The target was the ribonuclease P protein component from Ktedonobacteria.

Target sequence: MRLRRSRDFQRIRQQGRSVASRLLVLAWAPTESDQVRVGFVVSRRIFKLATQRNRLKRLLSEAIRPCLPRLRSVDLVLIPRREALEADLQTLKAELQVLLRRARLLLANEASGRQRPAGSVHKGR

Starting minibinder sequence: MDEKKLDRLYKAFEKFFKDNPDLYAFFQSEEAEEVLEKILENPKDYSLEEVLEELAKESGDENFEEKLKKQAGKNPEGLKELEEEFEKIKKENQ

This is the structural model for those sequences.
């Protein structure tokens, strides 16, 4: 469920894709797992206080949690920008939704969050 | 190691990379910070181009140079400020 290894973060940076907003960067790469794995990168250079870093990790974890059932199975990293320091949860949730849509990571066409088993689709992607 | 110099240089790079999510994401890594720490041990030994080359090597991203060229076109002011900051740091290290 959670990304923990440095080599996984390296692989995502090297082989994956990224999108950015004012507050956040999302990076993701394919996974062989049936489940999404989520990691957080909160820079010690940008956020000097441990309380700041811990708060951001908690807020981002809370913001992504409701989205998890509706995400494609990928390895996903959330990276707060400097401007995220003063953001509240609702703002982070809203920007996260925008970024997940731009990245095409939300399961869009299955109402109620159910999806068919993976396989060839009749419509190109 | 002068933590203030590291913070200044780091901020200038962050600002330069801001508009390219892939470069920005790499720059948050421990590997990127380690490069800057090494450079700051003897900053006069390096040009900015050489610092960028070291970052590219540590990134393991074969497209890093292409991404840098795109970023230089998108954020020339950030590149200029980065170069100015690095030159200031070189002078202070004398």
């Amino acid at each position: 469920m959670r990304l923990r290894r440095s080599r996984d973060f390296q692989r995502i940076r090297q082989q994956g894709r990224s999108v950015a907003s004012r507050l956040l960067v999302l990076a993701w790469a394919p996974t062989e797992s049936d489940q999404v794995r989520v990691g957080f990168v909160v820079s010690r250079r940008i956020f000097k206080l441990a309380t700041q870093r811990n708060r951001l990790k908690r807020l981002l974890s809370e913001a992504i949690r409701p989205c998890l059932p509706r995400l494609r199975s990928v390895d996903l990293v959330l990276i707060p920008r400097r401007e995220a320091l003063e953001a509240d949860l609702q703002t982070l949730k809203a920007e996260l939704q925008v970024l997940l849509r731009r990245a095409r990571l939300l399961l869009a066409n299955e109402a109620s969050g159910r999806q068919r088993p993976a396989g060839s689709v009749h419509k190109g992607r | 190691m002068d933590e203030k110099k590291l913070d200044r240089l780091y901020k200038a790079f962050e600002k330069f990379f801001k508009d390219n999510p892939d470069l920005y994401a790499f720059f948050q890594s421990e590997e990127a910070e380690e490069v800057l720490e090494k450079i700051l041990e003897n900053p006069k030994d390096y040009s900015l181009e050489e610092v960028l080359e070291e970052l590219a090597k540590e990134s393991g991203d074969e497209n890093f140079e292409e991404k840098l060229k795109k970023q230089a076109g998108k954020n020339p002011e950030g590149l200029k400020e980065l170069e100015e900051e690095f030159e200031k740091i070189k002078k202070e290290n004398q």

All structures and binding outcomes described here were predicted by computation, not measured.

Round 1 introduced Leu6→Val, Tyr10→His and Pro21→Ile into the binder. Leu6 had rested on target Arg45, Tyr10 had hydrogen-bonded to target Ser43 and touched Arg45 and Ile46, and Pro21 had covered target strand residues Ser18, Val19 and Ala20. Under this variant, the predicted interaction was favoured, and it became the template, the best design so far and the basis for further substitutions. Val6 and Ile21 kept their predecessors' partners, while His10 retained only Arg45. Binder Glu33 and Glu37 gained salt bridges to target Arg44 and Arg45, respectively, and binder Glu31 lost one to target Arg13. Isoleucine may have suited the nonpolar strand surface, but no substitution was isolated.

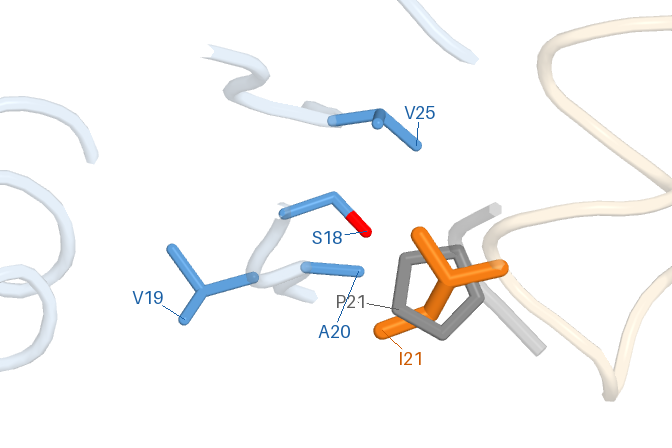
Binder Pro21→Ile, with the old side chain in gray, the new one in orange, and target Ser18, Val19, Ala20 and Val25 in blue. Each close-up shows one of several predicted models, with close polar atoms joined by dashes; a bond that most other predictions lack is treated as absent in the text.

In round 2, the binder was altered by Lys18→Met and Ala25→Thr. Lys18 had formed a backbone hydrogen bond with target Arg81, and Ala25 had grazed target Arg13 and Ile79. The modelled grip was greatly loosened, and the template was retained. No reliable binding arrangement emerged. A hydroxyl beside nonpolar Ile79 may have been costly, although the loss of lysine could also have contributed.

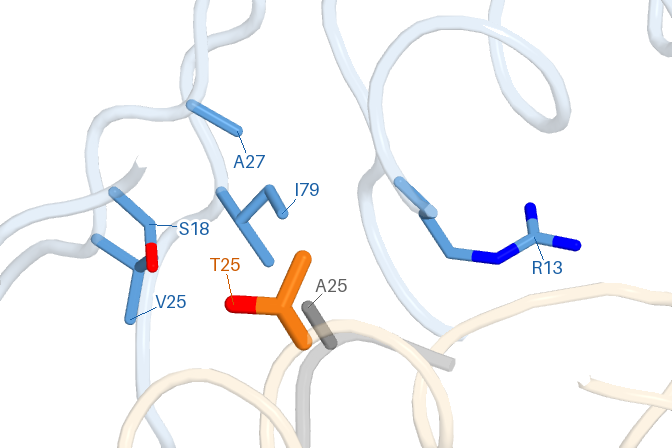
Binder Ala25→Thr with target Arg13, Ser18, Val25, Ala27 and Ile79.

Round 3 combined Glu3→Leu, Asp22→Glu and Phe26→Ile. Glu3 had formed a salt bridge with target Arg45, Asp22 had hydrogen-bonded to target Ser18, and Phe26 had lain against target Arg13. After these substitutions, the predicted affinity was far lower, and they were discarded. The binder could not be placed with confidence, possibly because two target arginines lost an acidic and an aromatic partner at once.

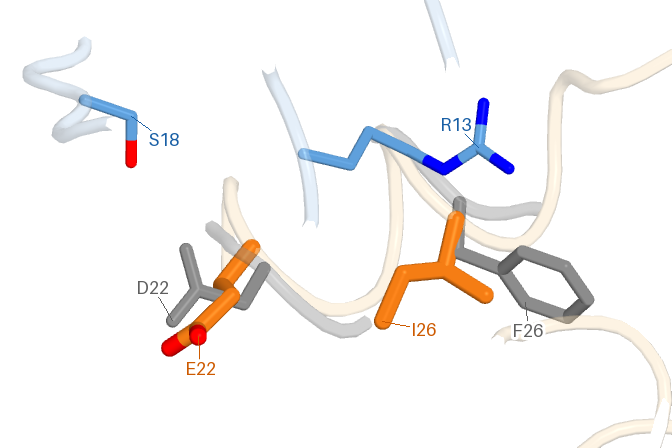
Binder Asp22→Glu and Phe26→Ile, superimposed on the template's pose, with target Arg13 and Ser18.

Round 4 tested Val6→Trp in the first helix, where valine had touched target Arg45. Bearing this substitution, the binder was predicted to bind far less strongly, so valine stayed. The complex had no well-defined geometry. Since leucine and valine had both been accommodated, the indole ring was probably too bulky.

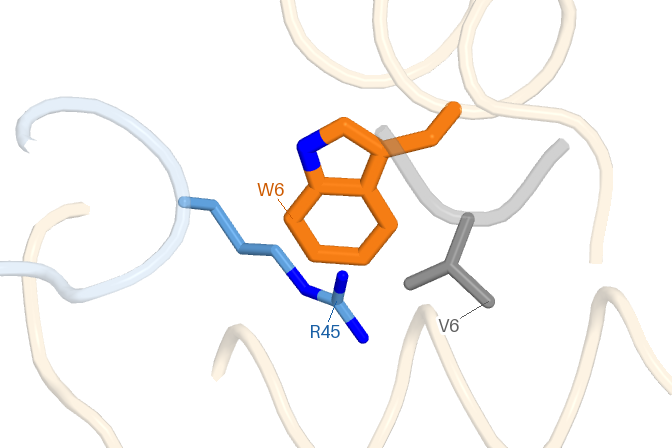
Binder Val6→Trp with target Arg45.

Round 5 made Phe26→Tyr in the second helix, where the ring had leaned on target Arg13. For this variant, the modelled interface bound about as well as before, and the template was unchanged. Tyr26 met the same arginine, suggesting that the ring supplied the contact and the hydroxyl added little.

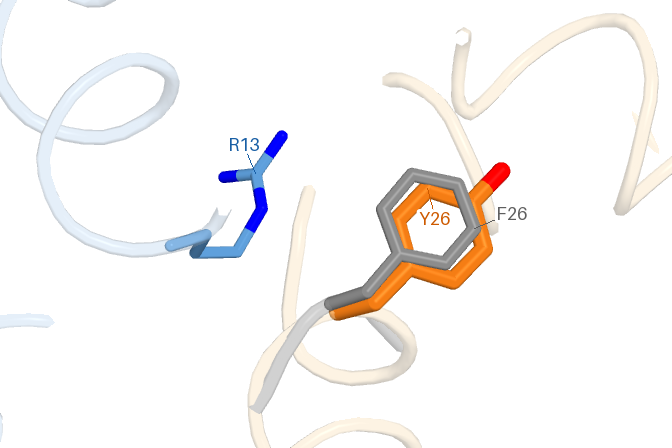
Binder Phe26→Tyr with target Arg13.

Round 6 joined Asp7→Tyr, Glu14→Tyr and Gly60→Gln. Asp7 had formed salt bridges with target Arg45 and Lys48, Glu14 had paired with target Arg82 and touched Ile46, and Gly60, in a loop, had skimmed target Gln14. Computed scoring placed the variant far below the template, and it was dropped. Its position on the target was uncertain, plausibly because two acids facing basic residues had been removed.

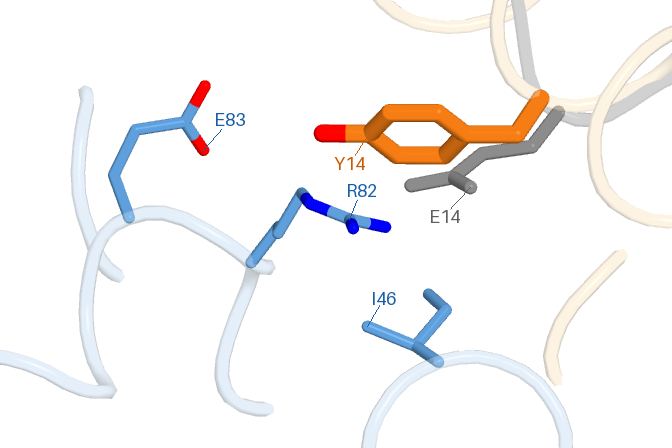
Binder Glu14→Tyr with target Ile46, Arg82 and Glu83.

Round 7 examined Glu37→Asp in the third helix, where glutamate had bridged target Arg44 and Arg45. Under this variant, the predicted interaction was disfavoured, and glutamate was kept. Asp37 paired only with Arg45, and binder Glu33 also lost Arg44, although binder Asp7 gained packing against target Lys48. The shorter acid apparently lacked the reach to engage both arginines.

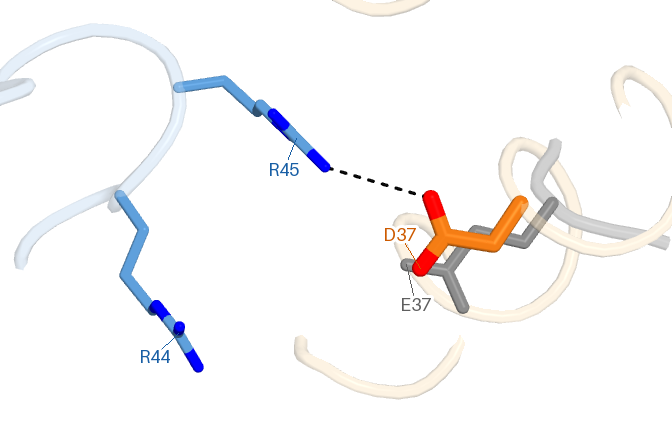
Binder Glu37→Asp with target Arg44 and Arg45.

In round 8, the binder was altered by His10→Gln, replacing a ring that had rested on target Arg45. Its predicted grip was thereby much loosened, and histidine remained. No dependable complex was obtained. Tyrosine and histidine had both supported an interface, so a flat ring against the arginine may have mattered more than polarity alone.

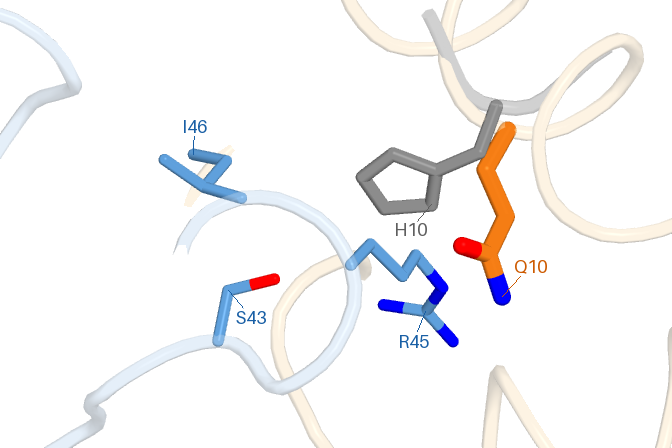
Binder His10→Gln with target Ser43, Arg45 and Ile46.

Round 9 comprised His10→Phe, Lys18→Trp and Glu31→Trp. His10 had contacted target Arg45, Lys18 had made its backbone bond with target Arg81, and Glu31 had hydrogen-bonded to target Ser6. After these substitutions, the computed affinity was far lower, and none was adopted. New contacts could not be assigned. Because phenylalanine preserved a ring, the bulky tryptophans were plausible causes, but the effects were not separable.

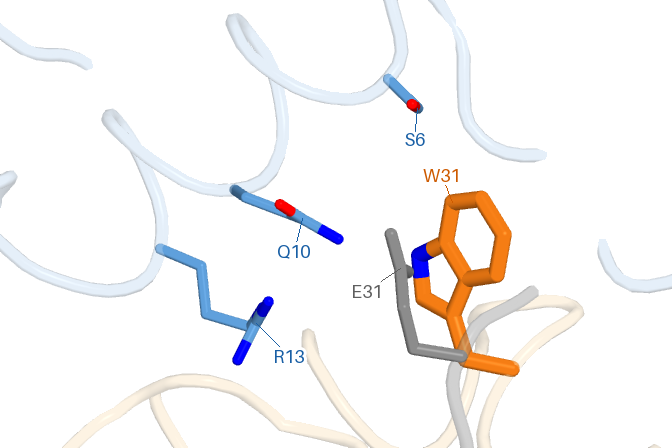
Binder Glu31→Trp with target Ser6, Gln10 and Arg13.

Round 10 applied Glu3→Asp, Val6→Gln and Asp7→Met. All three original residues had engaged target Arg45, and Asp7 had also paired with target Lys48. Bearing these substitutions, the binder was expected to bind much less strongly, and the template stood. The binding mode was unresolved. Shortening one acid, removing another and making position 6 polar may together have dismantled the site around Arg45.

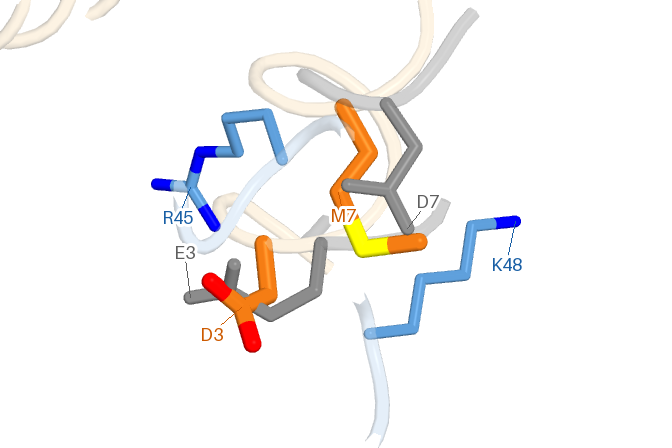
Binder Asp7→Met and Glu3→Asp with target Arg45 and Lys48.

Round 11 tested Asp7→Glu, lengthening the acid that had bridged target Arg45 and Lys48. For this variant, the interface was predicted to bind far worse, and aspartate was retained. Glu7 kept the salt bridge to Lys48 but lost that to Arg45. As the charge was unchanged, the placement of the carboxylate appeared to be decisive.

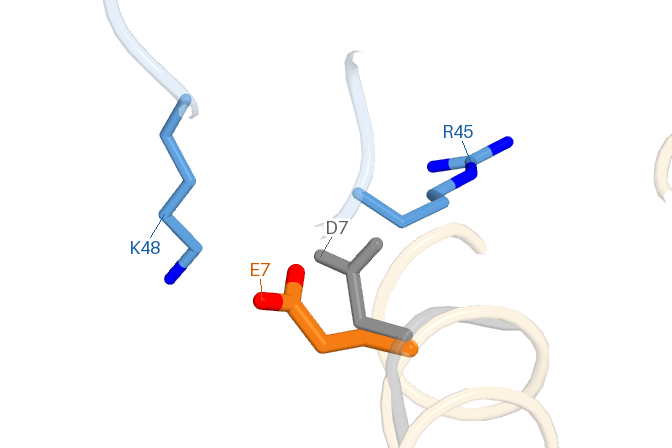
Binder Asp7→Glu with target Arg45 and Lys48.

Round 12 paired Ile21→Gln with Phe26→Leu. Ile21 had covered target Ser18, Val19 and Ala20, and Phe26 had met target Arg13. Scoring of the modelled variant put it far below the template, and it was set aside. No convincing placement was found. A polar amide on the largely nonpolar strand, loss of the ring beside the arginine, or both could have been responsible.

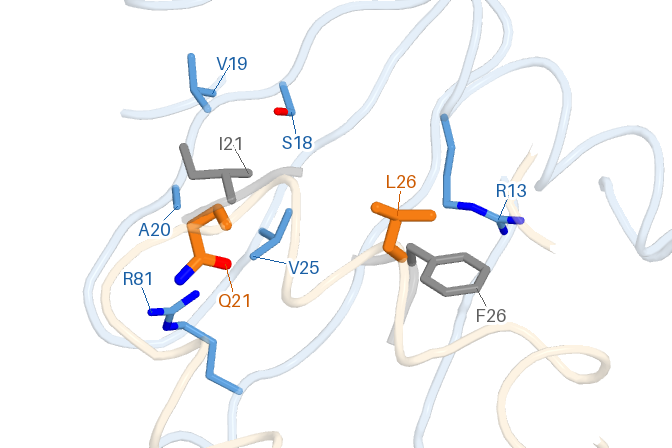
Binder Ile21→Gln and Phe26→Leu, overlaid on the template's pose, with target Arg13, Ser18, Val19, Ala20, Val25 and Arg81.

Round 13 introduced Glu14→Asp and Glu33→Val. Glu14 had contacted target Ile46 and Arg82, while Glu33 had formed salt bridges with target Arg44 and Arg45 and lain along the latter. Under this variant, the predicted interaction was strongly disfavoured, and both glutamates stayed. The complex was too uncertain to interpret. Aspartate may have fallen short of Arg82, and valine offered the other arginines no charge.

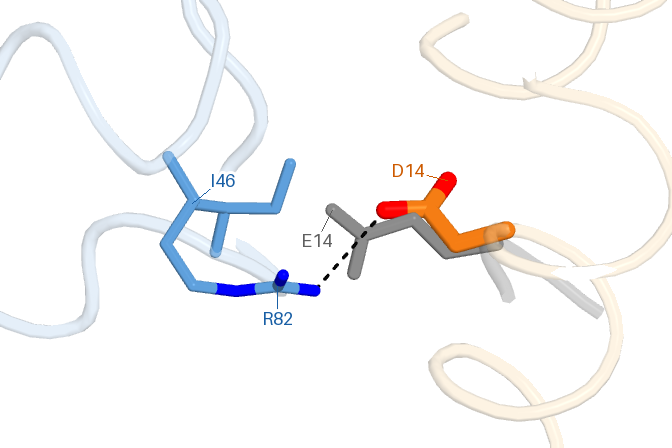
Binder Glu14→Asp with target Ile46 and Arg82.

In round 14, the binder was altered by Glu31→Leu, at a third-helix residue that had hydrogen-bonded to target Ser6. Its computed grip was sharply loosened, and the substitution was rejected. The model gave no trustworthy orientation. Leucine's side chain could not hydrogen-bond and probably suited the polar target helix bearing Ser6 and Arg13 poorly.

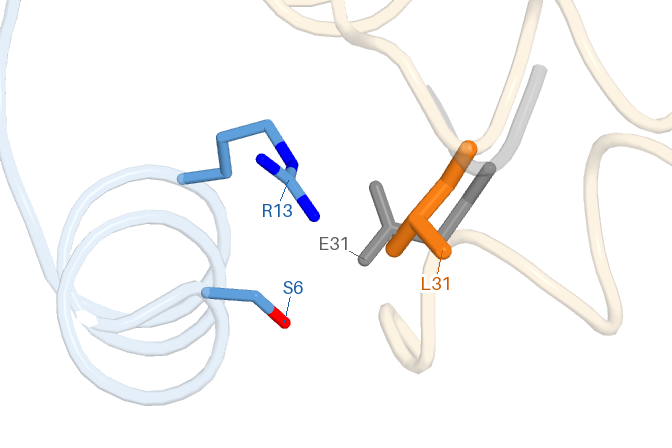
Binder Glu31→Leu with target Ser6 and Arg13.

Round 15 combined Phe26→Trp and Gly60→Tyr. Phe26 had lain against target Arg13, and Gly60 had only brushed target Gln14. After these substitutions, the expected affinity was far lower, and the template was kept. No clear docking arrangement resulted. Either enlarged residue might have crowded the target helix.

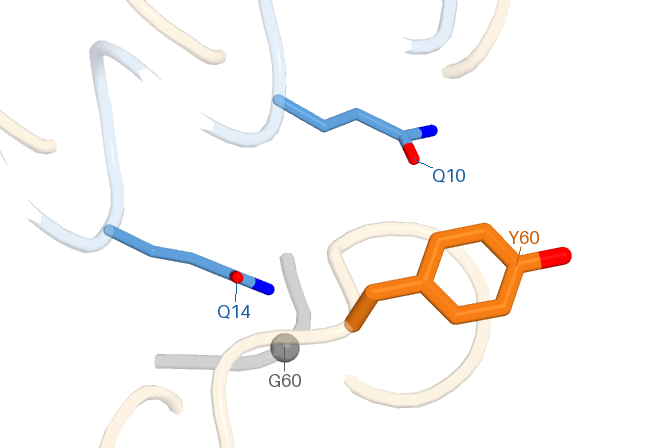
Binder Gly60→Tyr with target Gln10 and Gln14.

Round 16 reversed three binder charges through Lys18→Glu, Glu83→Lys and Glu87→Lys. Lys18 had made the backbone hydrogen bond with target Arg81, whereas the two sixth-helix glutamates had no persistent target contact. Bearing these substitutions, the binder was predicted to bind less strongly, and they were not carried forward. Glu18 preserved the backbone bond, and neither new lysine engaged the target steadily, so the contacts did not explain the decline. Repulsion between binder Glu18 and the target's own Glu83 was one possibility.

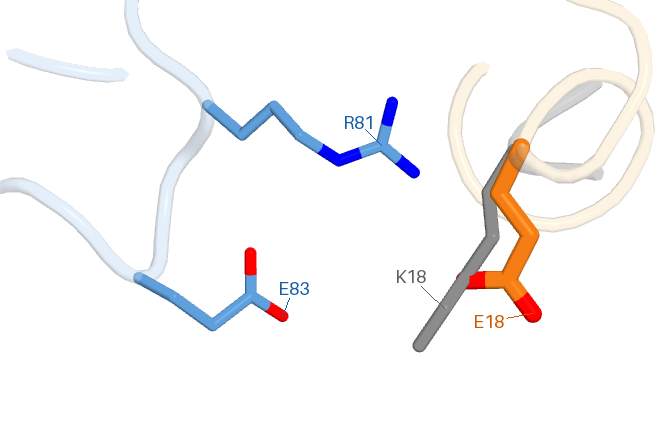
Binder Lys18→Glu with target Arg81 and Glu83.

Round 17 made Gln28→Met in the second helix, where glutamine had touched target Ile79. For this variant, the modelled interface bound better, and it became the template. Met28 retained Ile79 and also reached target Ile46. A flexible, nonpolar side chain probably matched the two isoleucines better than an amide did.

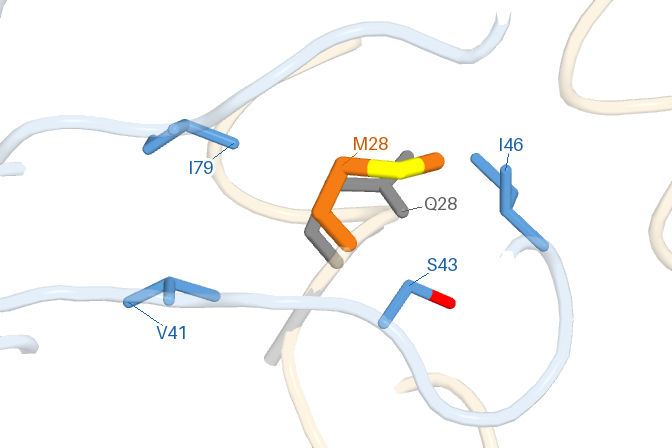
Binder Gln28→Met with target Val41, Ser43, Ile46 and Ile79.

Round 18 paired Ala25→Ile with Gly60→His. Ala25 had made only slight contact with target Arg13 and Ile79, as had Gly60 with target Gln14. Computed scoring placed the variant above the template, which it replaced. Binder Ile25 settled against target Arg13, Val25 and Ile79, His60 still only grazed Gln14, and binder Asp22 lost its hydrogen bond to target Ser18. Fuller nonpolar packing at position 25 was a likely reason, consistent with the earlier result for the smaller, polar threonine, although neither substitution was tested alone.

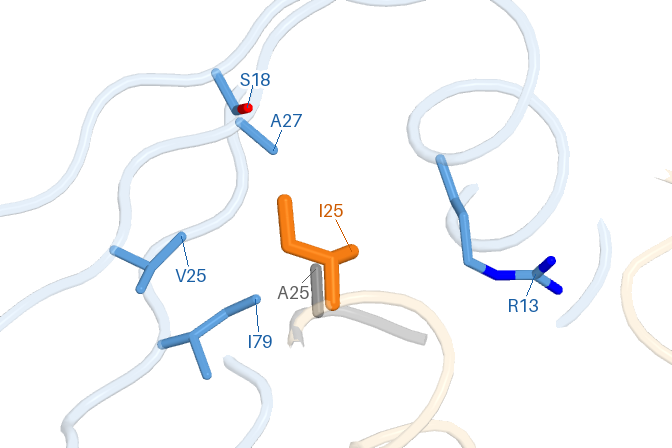
Binder Ala25→Ile with target Arg13, Ser18, Val25, Ala27 and Ile79.

Round 19 introduced Glu31→Asn and Glu33→Tyr. In this template, Glu31 had hydrogen-bonded to target Ser6 and formed a salt bridge with Arg13, while Glu33 had both lain along and paired with target Arg45. Under this variant, the predicted interaction was heavily disfavoured, and the template was retained. The binder had no reliable placement, plausibly because both arginines lost a neighbouring negative charge.

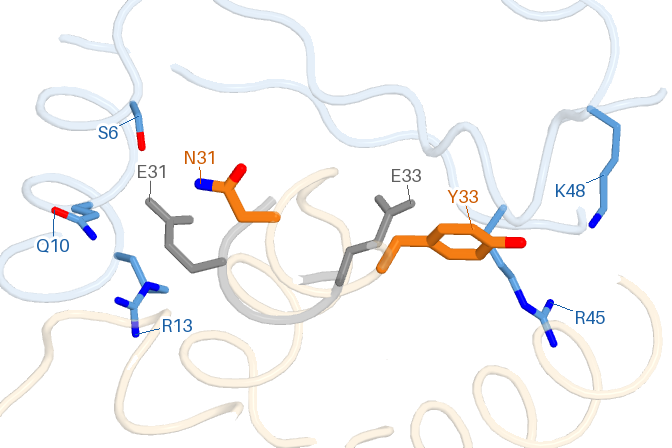
Binder Glu31→Asn and Glu33→Tyr with target Ser6, Gln10, Arg13, Arg45 and Lys48.

The best design overall came from round 18 and carried Leu6→Val, Tyr10→His, Pro21→Ile, Ala25→Ile, Gln28→Met and Gly60→His. It was predicted to bind far better than the starting design, through a confidently modelled interface.

Final sequence: MDEKKVDRLHKAFEKFFKDNIDLYIFFMSEEAEEVLEKILENPKDYSLEEVLEELAKESHDENFEEKLKKQAGKNPEGLKELEEEFEKIKKENQ

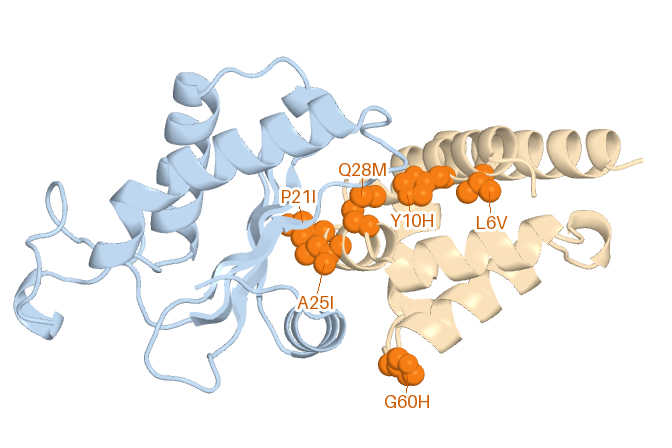
The whole final complex, with the target in pale blue, the binder in pale orange and side chains that differ from the start as orange spheres.

The predictions favoured a binder that met the target's basic residues with well-placed acids and covered its strands with nonpolar side chains. Binder Glu3, Asp7, Glu33 and Glu37 surrounded target Arg45, supported by a compact aliphatic residue at position 6 and a ring at position 10. Asp7 also paired with target Lys48, Glu14 with target Arg82, and Glu31 with target Ser6 and Arg13. On the second helix, Ile21 covered target Val19 and Ala20, Tyr24 met target Val25 and Arg81, Ile25 lay against target Arg13, Val25 and Ile79, and Met28 spanned target Ile46 and Ile79. Phenylalanine or tyrosine served at binder position 26 against target Arg13. Backbone hydrogen bonds linked binder Lys18 to target Arg81 and binder Ser59 to target Arg13 and Gln14.

Single substitutions in the binder argued against tryptophan at position 6, glutamine at 10, leucine at 31, and even a change of acid length at 7 or 37. Combined substitutions suggested, less directly, avoiding the removal of other interface acids, polar residues at 21 or 25, and loss of the ring at 26. Overall, the predictions favoured preserving the charge and reach of the acids while filling out the second helix with medium-sized nonpolar side chains.